Student: The target is CoA-binding domain-containing protein, from Bacteria. Its sequence is:
MSQERVVIIGASDNPERYSHRALLLLRKHGHEVVPVHPKLAEIEGVPVVTDAGLVTGPVDTVTMYVGAAISSGLQEKIIAMKPKRVIFNPGAENAILEDALQKAGIACEEACTLVLLNTGQF
The starting binder, a 69-residue minibinder, is:
QNYFERFMEIIEEAIKKGSEKEIEALIEGLERLKKRYRNKKNSRNERAFLKYLLRALKRALKKIEKKKN

Here is the predicted structure of the unmutated complex.
Amino acid sequence: MSQERVVIIGASDNPERYSHRALLLLRKHGHEVVPVHPKLAEIEGVPVVTDAGLVTGPVDTVTMYVGAAISSGLQEKIIAMKPKRVIFNPGAENAILEDALQKAGIACEEACTLVLLNTGQF
Amino acid sequence: QNYFERFMEIIEEAIKKGSEKEIEALIEGLERLKKRYRNKKNSRNERAFLKYLLRALKRALKKIEKKKN
């Protein structure tokens, strides 16, 4: 059971949102989570980082919950994190960003983070 | 929802046990459910979830079959 440090782009304090459920399930599996959202201060006791460019330290996985309009502005910030992989959840797909990240040596996966966690494939 | 959580627990248990029979039954049931959602209005999220869930189960089944053979 390998602990990861996981950045959640598009984190939410709404318990019905998939990104909120993913935060809880990632923590239940023993992962460290770094939620990113422009206006929230805290989610479930975890401090929120207000901009992806402010994330510091090693990042294993970035999980994307924002759409292409927002994520197209995040390319250099994500590359600077040097994550081992980026997961694009349903509705967050961005083919141009995926291509750029892959050219920068970052693995990309279109998947549902909740499904990966619940099936032991995260 | 309680049904969602219980269903995901059943899937996790079937994968941990390496039960090909249970995983195959789950895939069959989910394929039928996927067909029911095909024309259902406002079911985009459910259809996407089912797509990735079926993919993950088929991947798990393939890994179990390779280990035994």
Everything here, the structures as well as the verdict on each variant, comes from computation, and no affinity has been measured. The first variant carries two swaps in the binder: M8L in helix 1 and A56G in helix 3. How does it fare?

Tutor: It is a poorer predicted binder than the starting design, which stays the parent. In the parent, binder Met8 rests against target Asn118, while Ala56 touches target Thr119 and its backbone hydrogen-bonds to Gln121. In the variant neither position can be placed reliably, so there are no new contacts to read. Gly56 has lost a small nonpolar group, which may matter, but the two swaps can't be separated here.

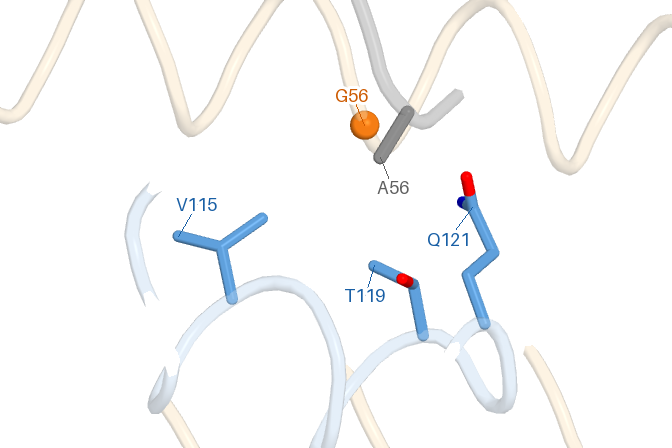
Close-up of A56G near target residues Val115, Thr119 and Gln121, with the old side chain gray, the new one orange and the target blue. Throughout, dashed lines are the polar contacts of just the one model drawn; some don't hold up in repeat predictions, and the text doesn't count them.

Student: The next variant makes three swaps, all in the binder's helix 3: A48S, L53Y and A56L. What happens to the complex?

Tutor: It is predicted to be strongly destabilized, so the parent is unchanged. Before the swaps, Ala48 sits against target Pro90, Leu53 against Val115, and Ala56 against Thr119. Afterwards the model can't settle any of the three. Tyr53 and Leu56 are both bulkier than what they replace, so crowding is a plausible reason, though nothing shows which swap does the harm.

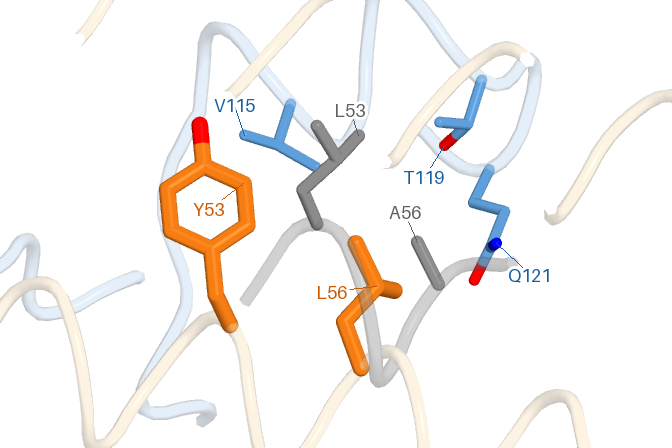
Close-up of A56L and L53Y, with target residues Val115, Thr119 and Gln121.

Student: Now A48K and R59K, again both in helix 3. Does this variant improve on the parent?

Tutor: Yes, it is a far better predicted binder, and both swaps carry forward into a new parent. Lys48 keeps the contact with target Pro90 and adds a salt bridge to Glu93, a loop residue that Ala48 didn't touch. Lys59 stays against Gln121, just as Arg59 did. The new pairing of opposite charges probably helps, but the swaps came together, so the credit isn't settled.

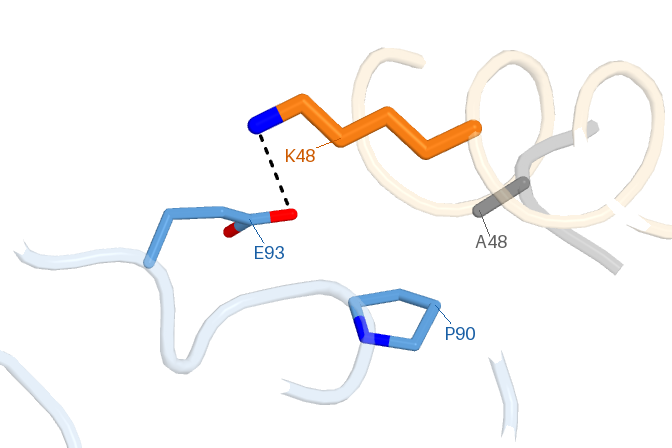
Close-up of A48K beside target residues Pro90 and Glu93.

Student: Next come three swaps at the start of the binder: Q1D in the leading loop, then N2A and E5D in helix 1. Where does that leave the prediction?

Tutor: The variant is a better predicted binder and becomes the parent with all three swaps. Gln1 and Glu5 had no lasting contact with the target, and Asn2 only grazed Glu16 and Arg21. Now Asp1 hydrogen-bonds through its backbone to target Glu16 and Arg21, and Asp5 forms a salt bridge with Arg21. Ala2 touches nothing steadily, while the binder's Asn45 gains contact with Pro90. An acid meeting Arg21 is a likely contributor, but no single swap is isolated.

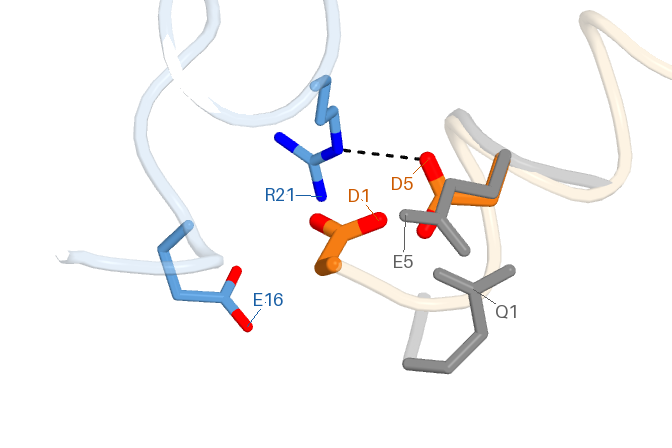
Close-up of Q1D and E5D, with the old binder laid onto the new pose, near target residues Glu16 and Arg21.

Student: What about F4D in helix 1 combined with A60H in helix 3?

Tutor: This variant is a much poorer predicted binder, so the parent stays. Phe4 lies against target Tyr18, Arg21 and Leu114, and Asp4 holds none of them. The neighboring binder residue Tyr3 takes up all three contacts, yet the prediction still falls. His60 grazes Gln121 much as Ala60 did, and Asn45 lets go of Pro90. Losing a large aromatic side chain is the likelier cause, although the two swaps were made together.

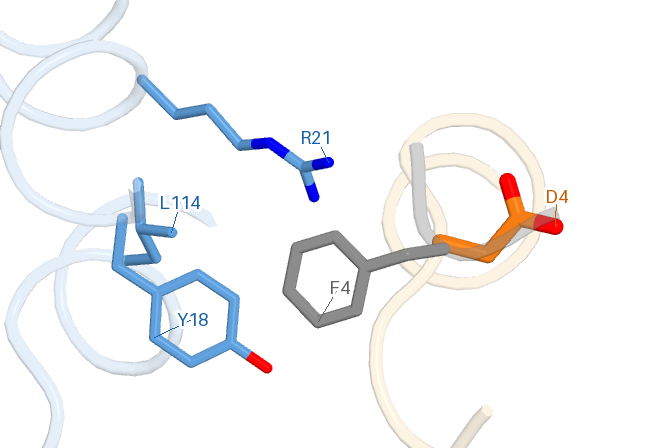
Close-up of F4D, with target residues Tyr18, Arg21 and Leu114.

Student: The next variant has a single swap, I15V, toward the end of helix 1. Does trimming that side chain matter?

Tutor: It does: the variant is predicted to stabilize the complex, and Val15 joins the parent. Both Ile15 and Val15 rest on target Thr119, so the listed contact is the same. Elsewhere, binder Glu12 picks up a hydrogen bond to target His29. A slightly smaller nonpolar side chain may simply fit better here.

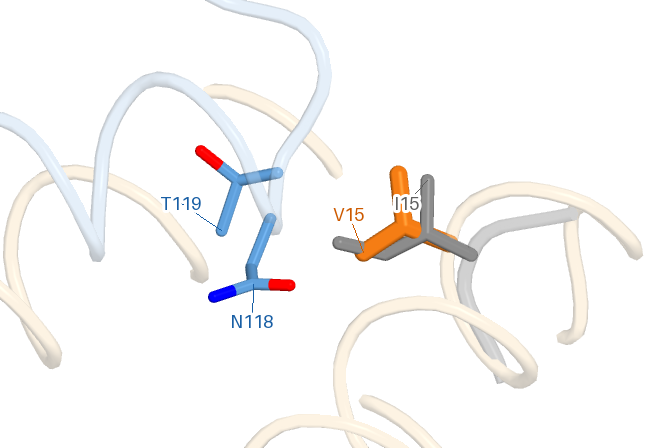
Close-up of I15V, with target residues Asn118 and Thr119.

Student: Position 48 comes up again, this time as K48Q, which removes the positive charge. What is the result?

Tutor: A better predicted binder, so Gln48 replaces Lys48 in the parent. Gln48 still touches Pro90, and a hydrogen bond to Glu93 takes the place of the salt bridge. Three other contacts disappear: Met8 with Val115, Glu12 with His29, and Asn45 with Pro90. On paper that looks like a loss, so the contacts don't explain the gain. They do suggest that a neutral polar side chain can serve Glu93 too.

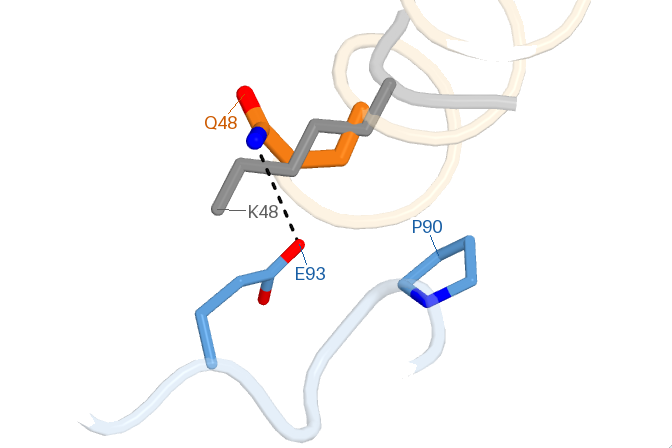
Close-up of K48Q, with target residues Pro90 and Glu93.

Student: Two swaps in helix 1 follow, D5V and M8L. How does this pair compare with the parent?

Tutor: It is predicted to destabilize the complex badly, and neither swap is kept. Asp5 gives up its salt bridge with target Arg21, and Val5 merely skims that residue. Leu8, by contrast, makes fuller contact than Met8 did, reaching Leu114, Val115 and Asn118. Phe4 also loses its hold on Arg21. The missing charge pair is a reasonable suspect, but this variant alone can't apportion the blame.

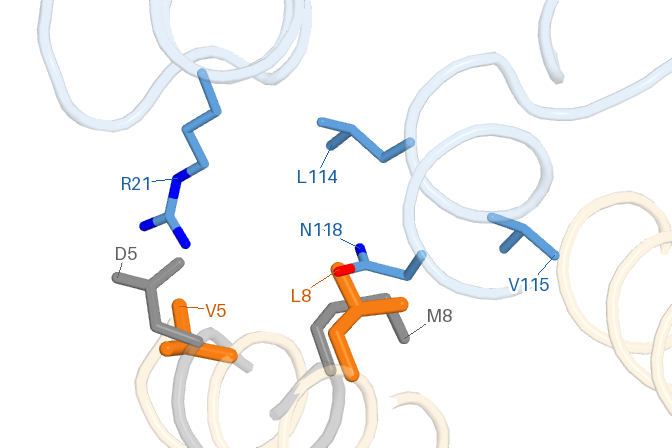
Close-up of M8L and D5V, with target residues Arg21, Leu114, Val115 and Asn118.

Student: Then take D5V by itself. What does the prediction say?

Tutor: The variant is a poorer predicted binder, though the drop is smaller than for the pair, and Asp5 stays in the parent. Val5 has no lasting contact with Arg21, while Met8 gains one with Val115. Because this is the only swap, the inference is cleaner: a nonpolar side chain can't replace the charge that Asp5 offers to Arg21.

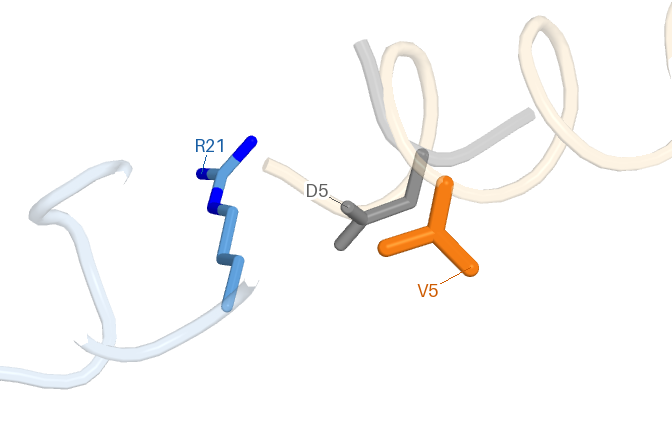
Close-up of D5V beside target residue Arg21.

Student: Next is E12G, in the middle of helix 1. Does removing the whole side chain change much?

Tutor: Hardly anything: the variant is predicted to bind about as well as the parent, which keeps Glu12. Glu12 lies against target Asn118, and Gly12 has only a faint contact there. Met8 gains Val115 while Tyr52 loses Cys112, so the changes are mixed. The side chain of Glu12 seems to contribute little.

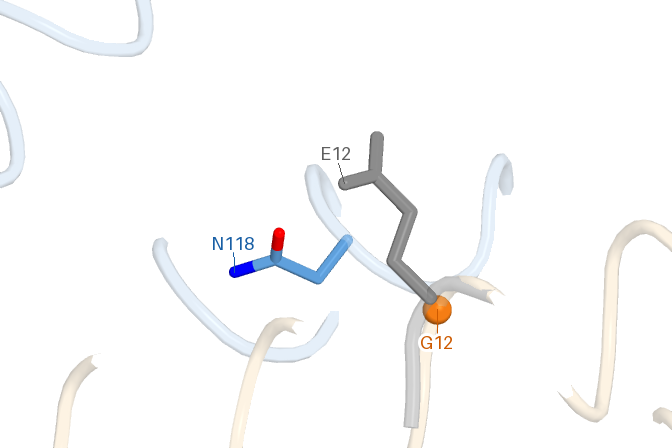
Close-up of E12G, with target residue Asn118.

Student: Position 15 returns with V15I, which restores the original residue. Where does that land?

Tutor: It is a poorer predicted binder, so Val15 stays. Ile15 still rests on Thr119, but Glu12 loses its contact with Asn118. Together with the earlier I15V result, this points the same way from both directions: the smaller side chain is favored, probably for reasons of size.

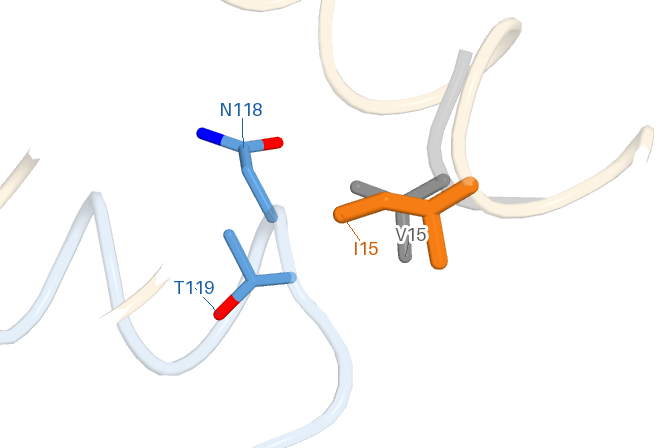
Close-up of V15I, with target residues Asn118 and Thr119.

Student: Now a triple: F4L and M8L in helix 1, and L53M in helix 3. What becomes of the complex?

Tutor: It is predicted to be much less stable, and the parent is unchanged. Leu4 keeps Tyr18 but drops Arg21 and Leu114. Leu8 gains contacts with Leu114 and Val115, plus a backbone hydrogen bond to Asn118. Met53 has a weaker hold on Val115 than Leu53, and Tyr52 loses Cys112. Leu4 is smaller than Phe4 and not aromatic, which may explain part of the fall, but three swaps share it.

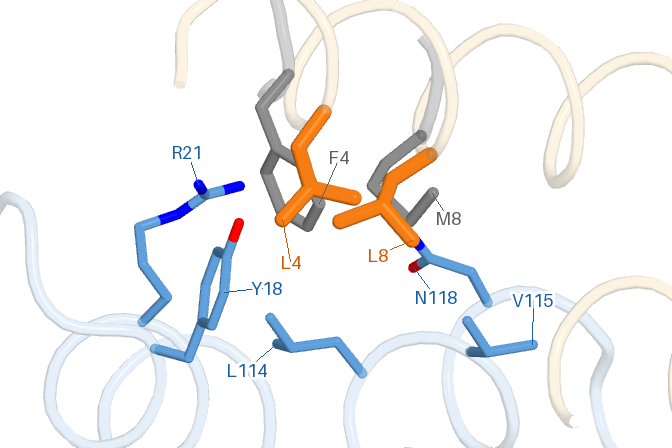
Close-up of M8L and F4L, with target residues Tyr18, Arg21, Leu114, Val115 and Asn118.

Student: The pairing of M8L and A56G is tried again, now on the improved parent. Is the outcome different?

Tutor: It is a far poorer predicted binder, a bigger drop than the same pair showed on the starting design. This time the contacts can be read. Leu8 touches Leu114 and Asn118, Gly56 keeps the backbone hydrogen bond to Gln121, and Glu12 reaches His29. Nothing in that list accounts for so large a loss.

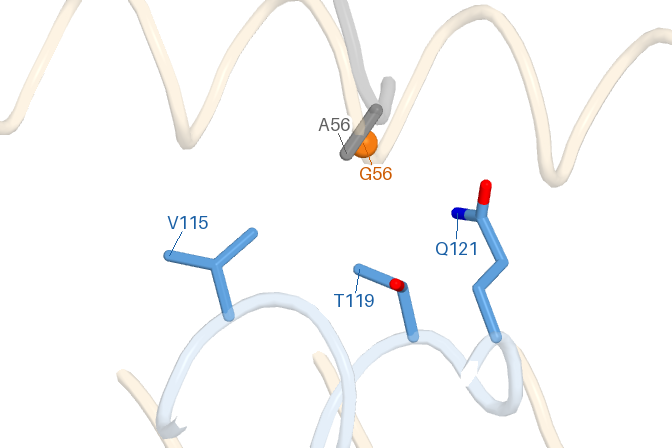
Close-up of A56G, with target residues Val115, Thr119 and Gln121.

Student: What does M8L do alone?

Tutor: It makes a poorer predicted binder, so Met8 remains in the parent. Met8 has only light contact with Val115 and Asn118, whereas Leu8 settles against Leu114. Tyr52 loses its contact with Cys112. Both side chains are nonpolar, and the contacts give no firm reason for the preference.

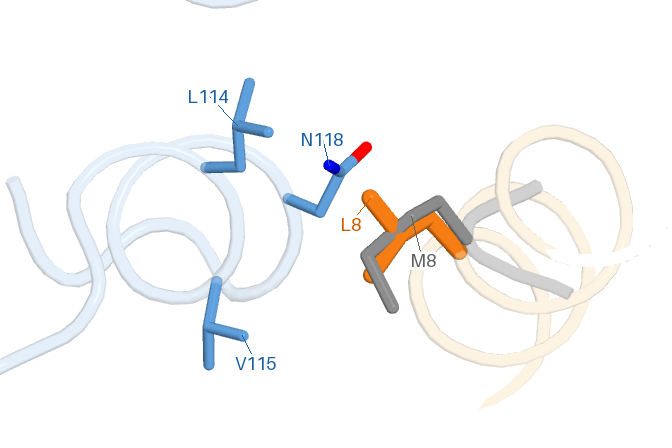
Close-up of M8L, with target residues Leu114, Val115 and Asn118.

Student: Y52F, in helix 3, removes just one hydroxyl group. Does the prediction notice?

Tutor: It does: this is a poorer predicted binder, and Tyr52 stays. Phe52 still covers Pro90, Glu110, Ala111 and Cys112, but the hydrogen bond to Glu93 is gone. Met8 and Ala56 gain contacts with Val115 and Thr119 respectively, without making up the difference. The lost polar group is the likely reason.

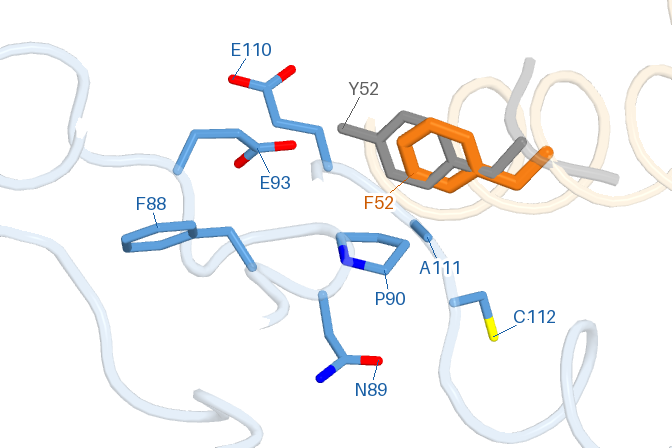
Close-up of Y52F, with target residues Phe88, Asn89, Pro90, Glu93, Glu110, Ala111 and Cys112.

Student: And A56G as a lone swap?

Tutor: It is predicted to destabilize the complex severely, so Ala56 is kept. The backbone hydrogen bond to Gln121 goes, leaving Gly56 with slight contact to Val115, Thr119 and Gln121. Tyr52 also loses its hydrogen bond to Glu93, while Met8 and Glu12 gain contacts. Glycine offers less nonpolar surface than alanine, though that alone may not explain so large a drop.

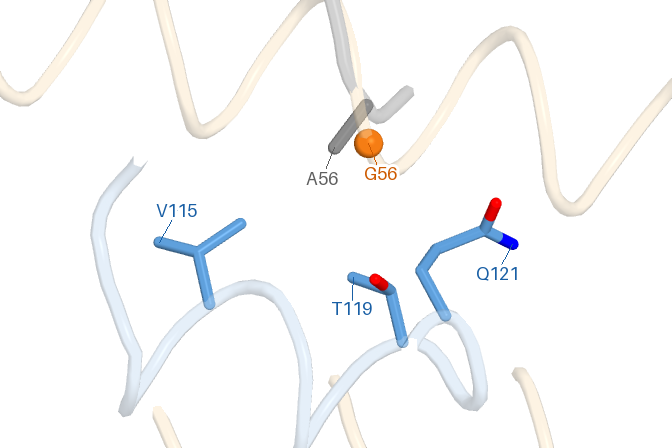
Close-up of A56G as a single swap, with target residues Val115, Thr119 and Gln121.

Student: How about L53H, one turn of thought back along helix 3?

Tutor: A far poorer predicted binder, and Leu53 stays. Leu53 rests on target Val115, but His53 can't be placed with any certainty. A more polar ring is probably a poor match for nonpolar Val115.

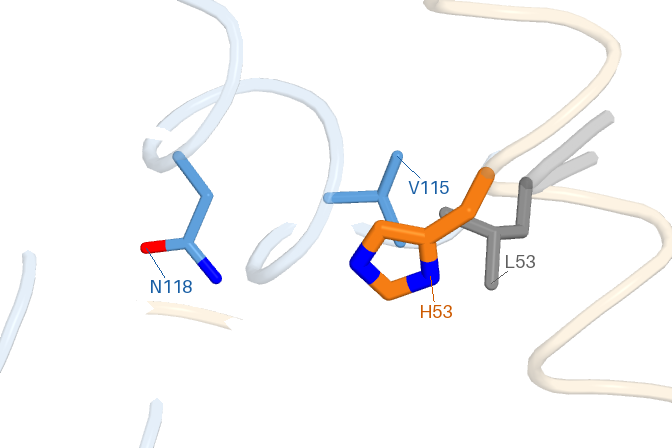
Close-up of L53H, with target residues Val115 and Asn118.

Student: I11Q puts a polar side chain in helix 1. What follows?

Tutor: The complex is predicted to be much less stable, and Ile11 stays. Ile11 has only light contact with Thr119, and Gln11 adds a similar touch on Asn118. Met8 gains Leu114 and Val115, while Phe4 loses Arg21. Those contacts don't explain the size of the fall; a need for a nonpolar residue here is a tentative reading.

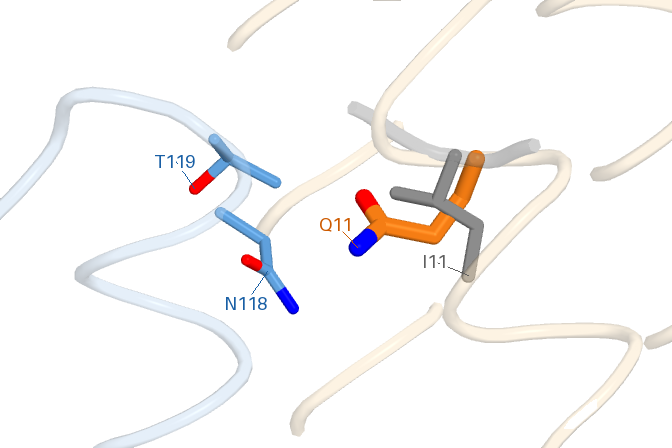
Close-up of I11Q, with target residues Asn118 and Thr119.

Student: Which design stands at the end?

Tutor: The parent with Asp1, Ala2, Asp5, Val15, Gln48 and Lys59, a far better predicted binder than the start. Its sequence is:
DAYFDRFMEIIEEAVKKGSEKEIEALIEGLERLKKRYRNKKNSRNERQFLKYLLRALKKALKKIEKKKN

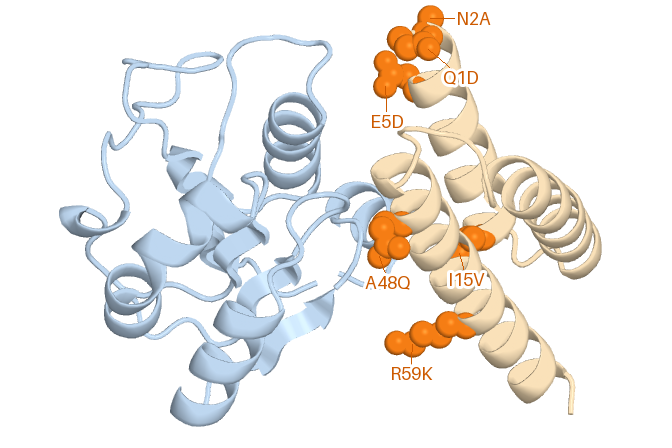
The whole final complex, with the target pale blue, the binder pale orange and the side chains that differ from the start shown as orange spheres.

Student: So what does this target want from a binder?

Tutor: The predictions favor two helices with different jobs. In helix 3, position 52 wants an aromatic ring with a hydroxyl, to cover Pro90 through Cys112 and reach Glu93. Position 48 suits a polar side chain that engages Glu93, with glutamine preferred over lysine. Position 53 favors leucine against Val115, and position 56 favors alanine: glycine is costly, and leucine appeared only in a failing triple.

In helix 1, an acid at position 5 pairs with Arg21, and a small nonpolar valine suits position 15 beside Thr119. Phenylalanine looks valuable at position 4, though its replacements always came with other swaps. Methionine is preferred to leucine at position 8, for no clear reason, and position 11 appears to need a nonpolar residue. Position 12 is more forgiving.

What to avoid, then, is a polar ring facing Val115, a nonpolar side chain facing Arg21, and the assumption that more contacts mean a better predicted binder.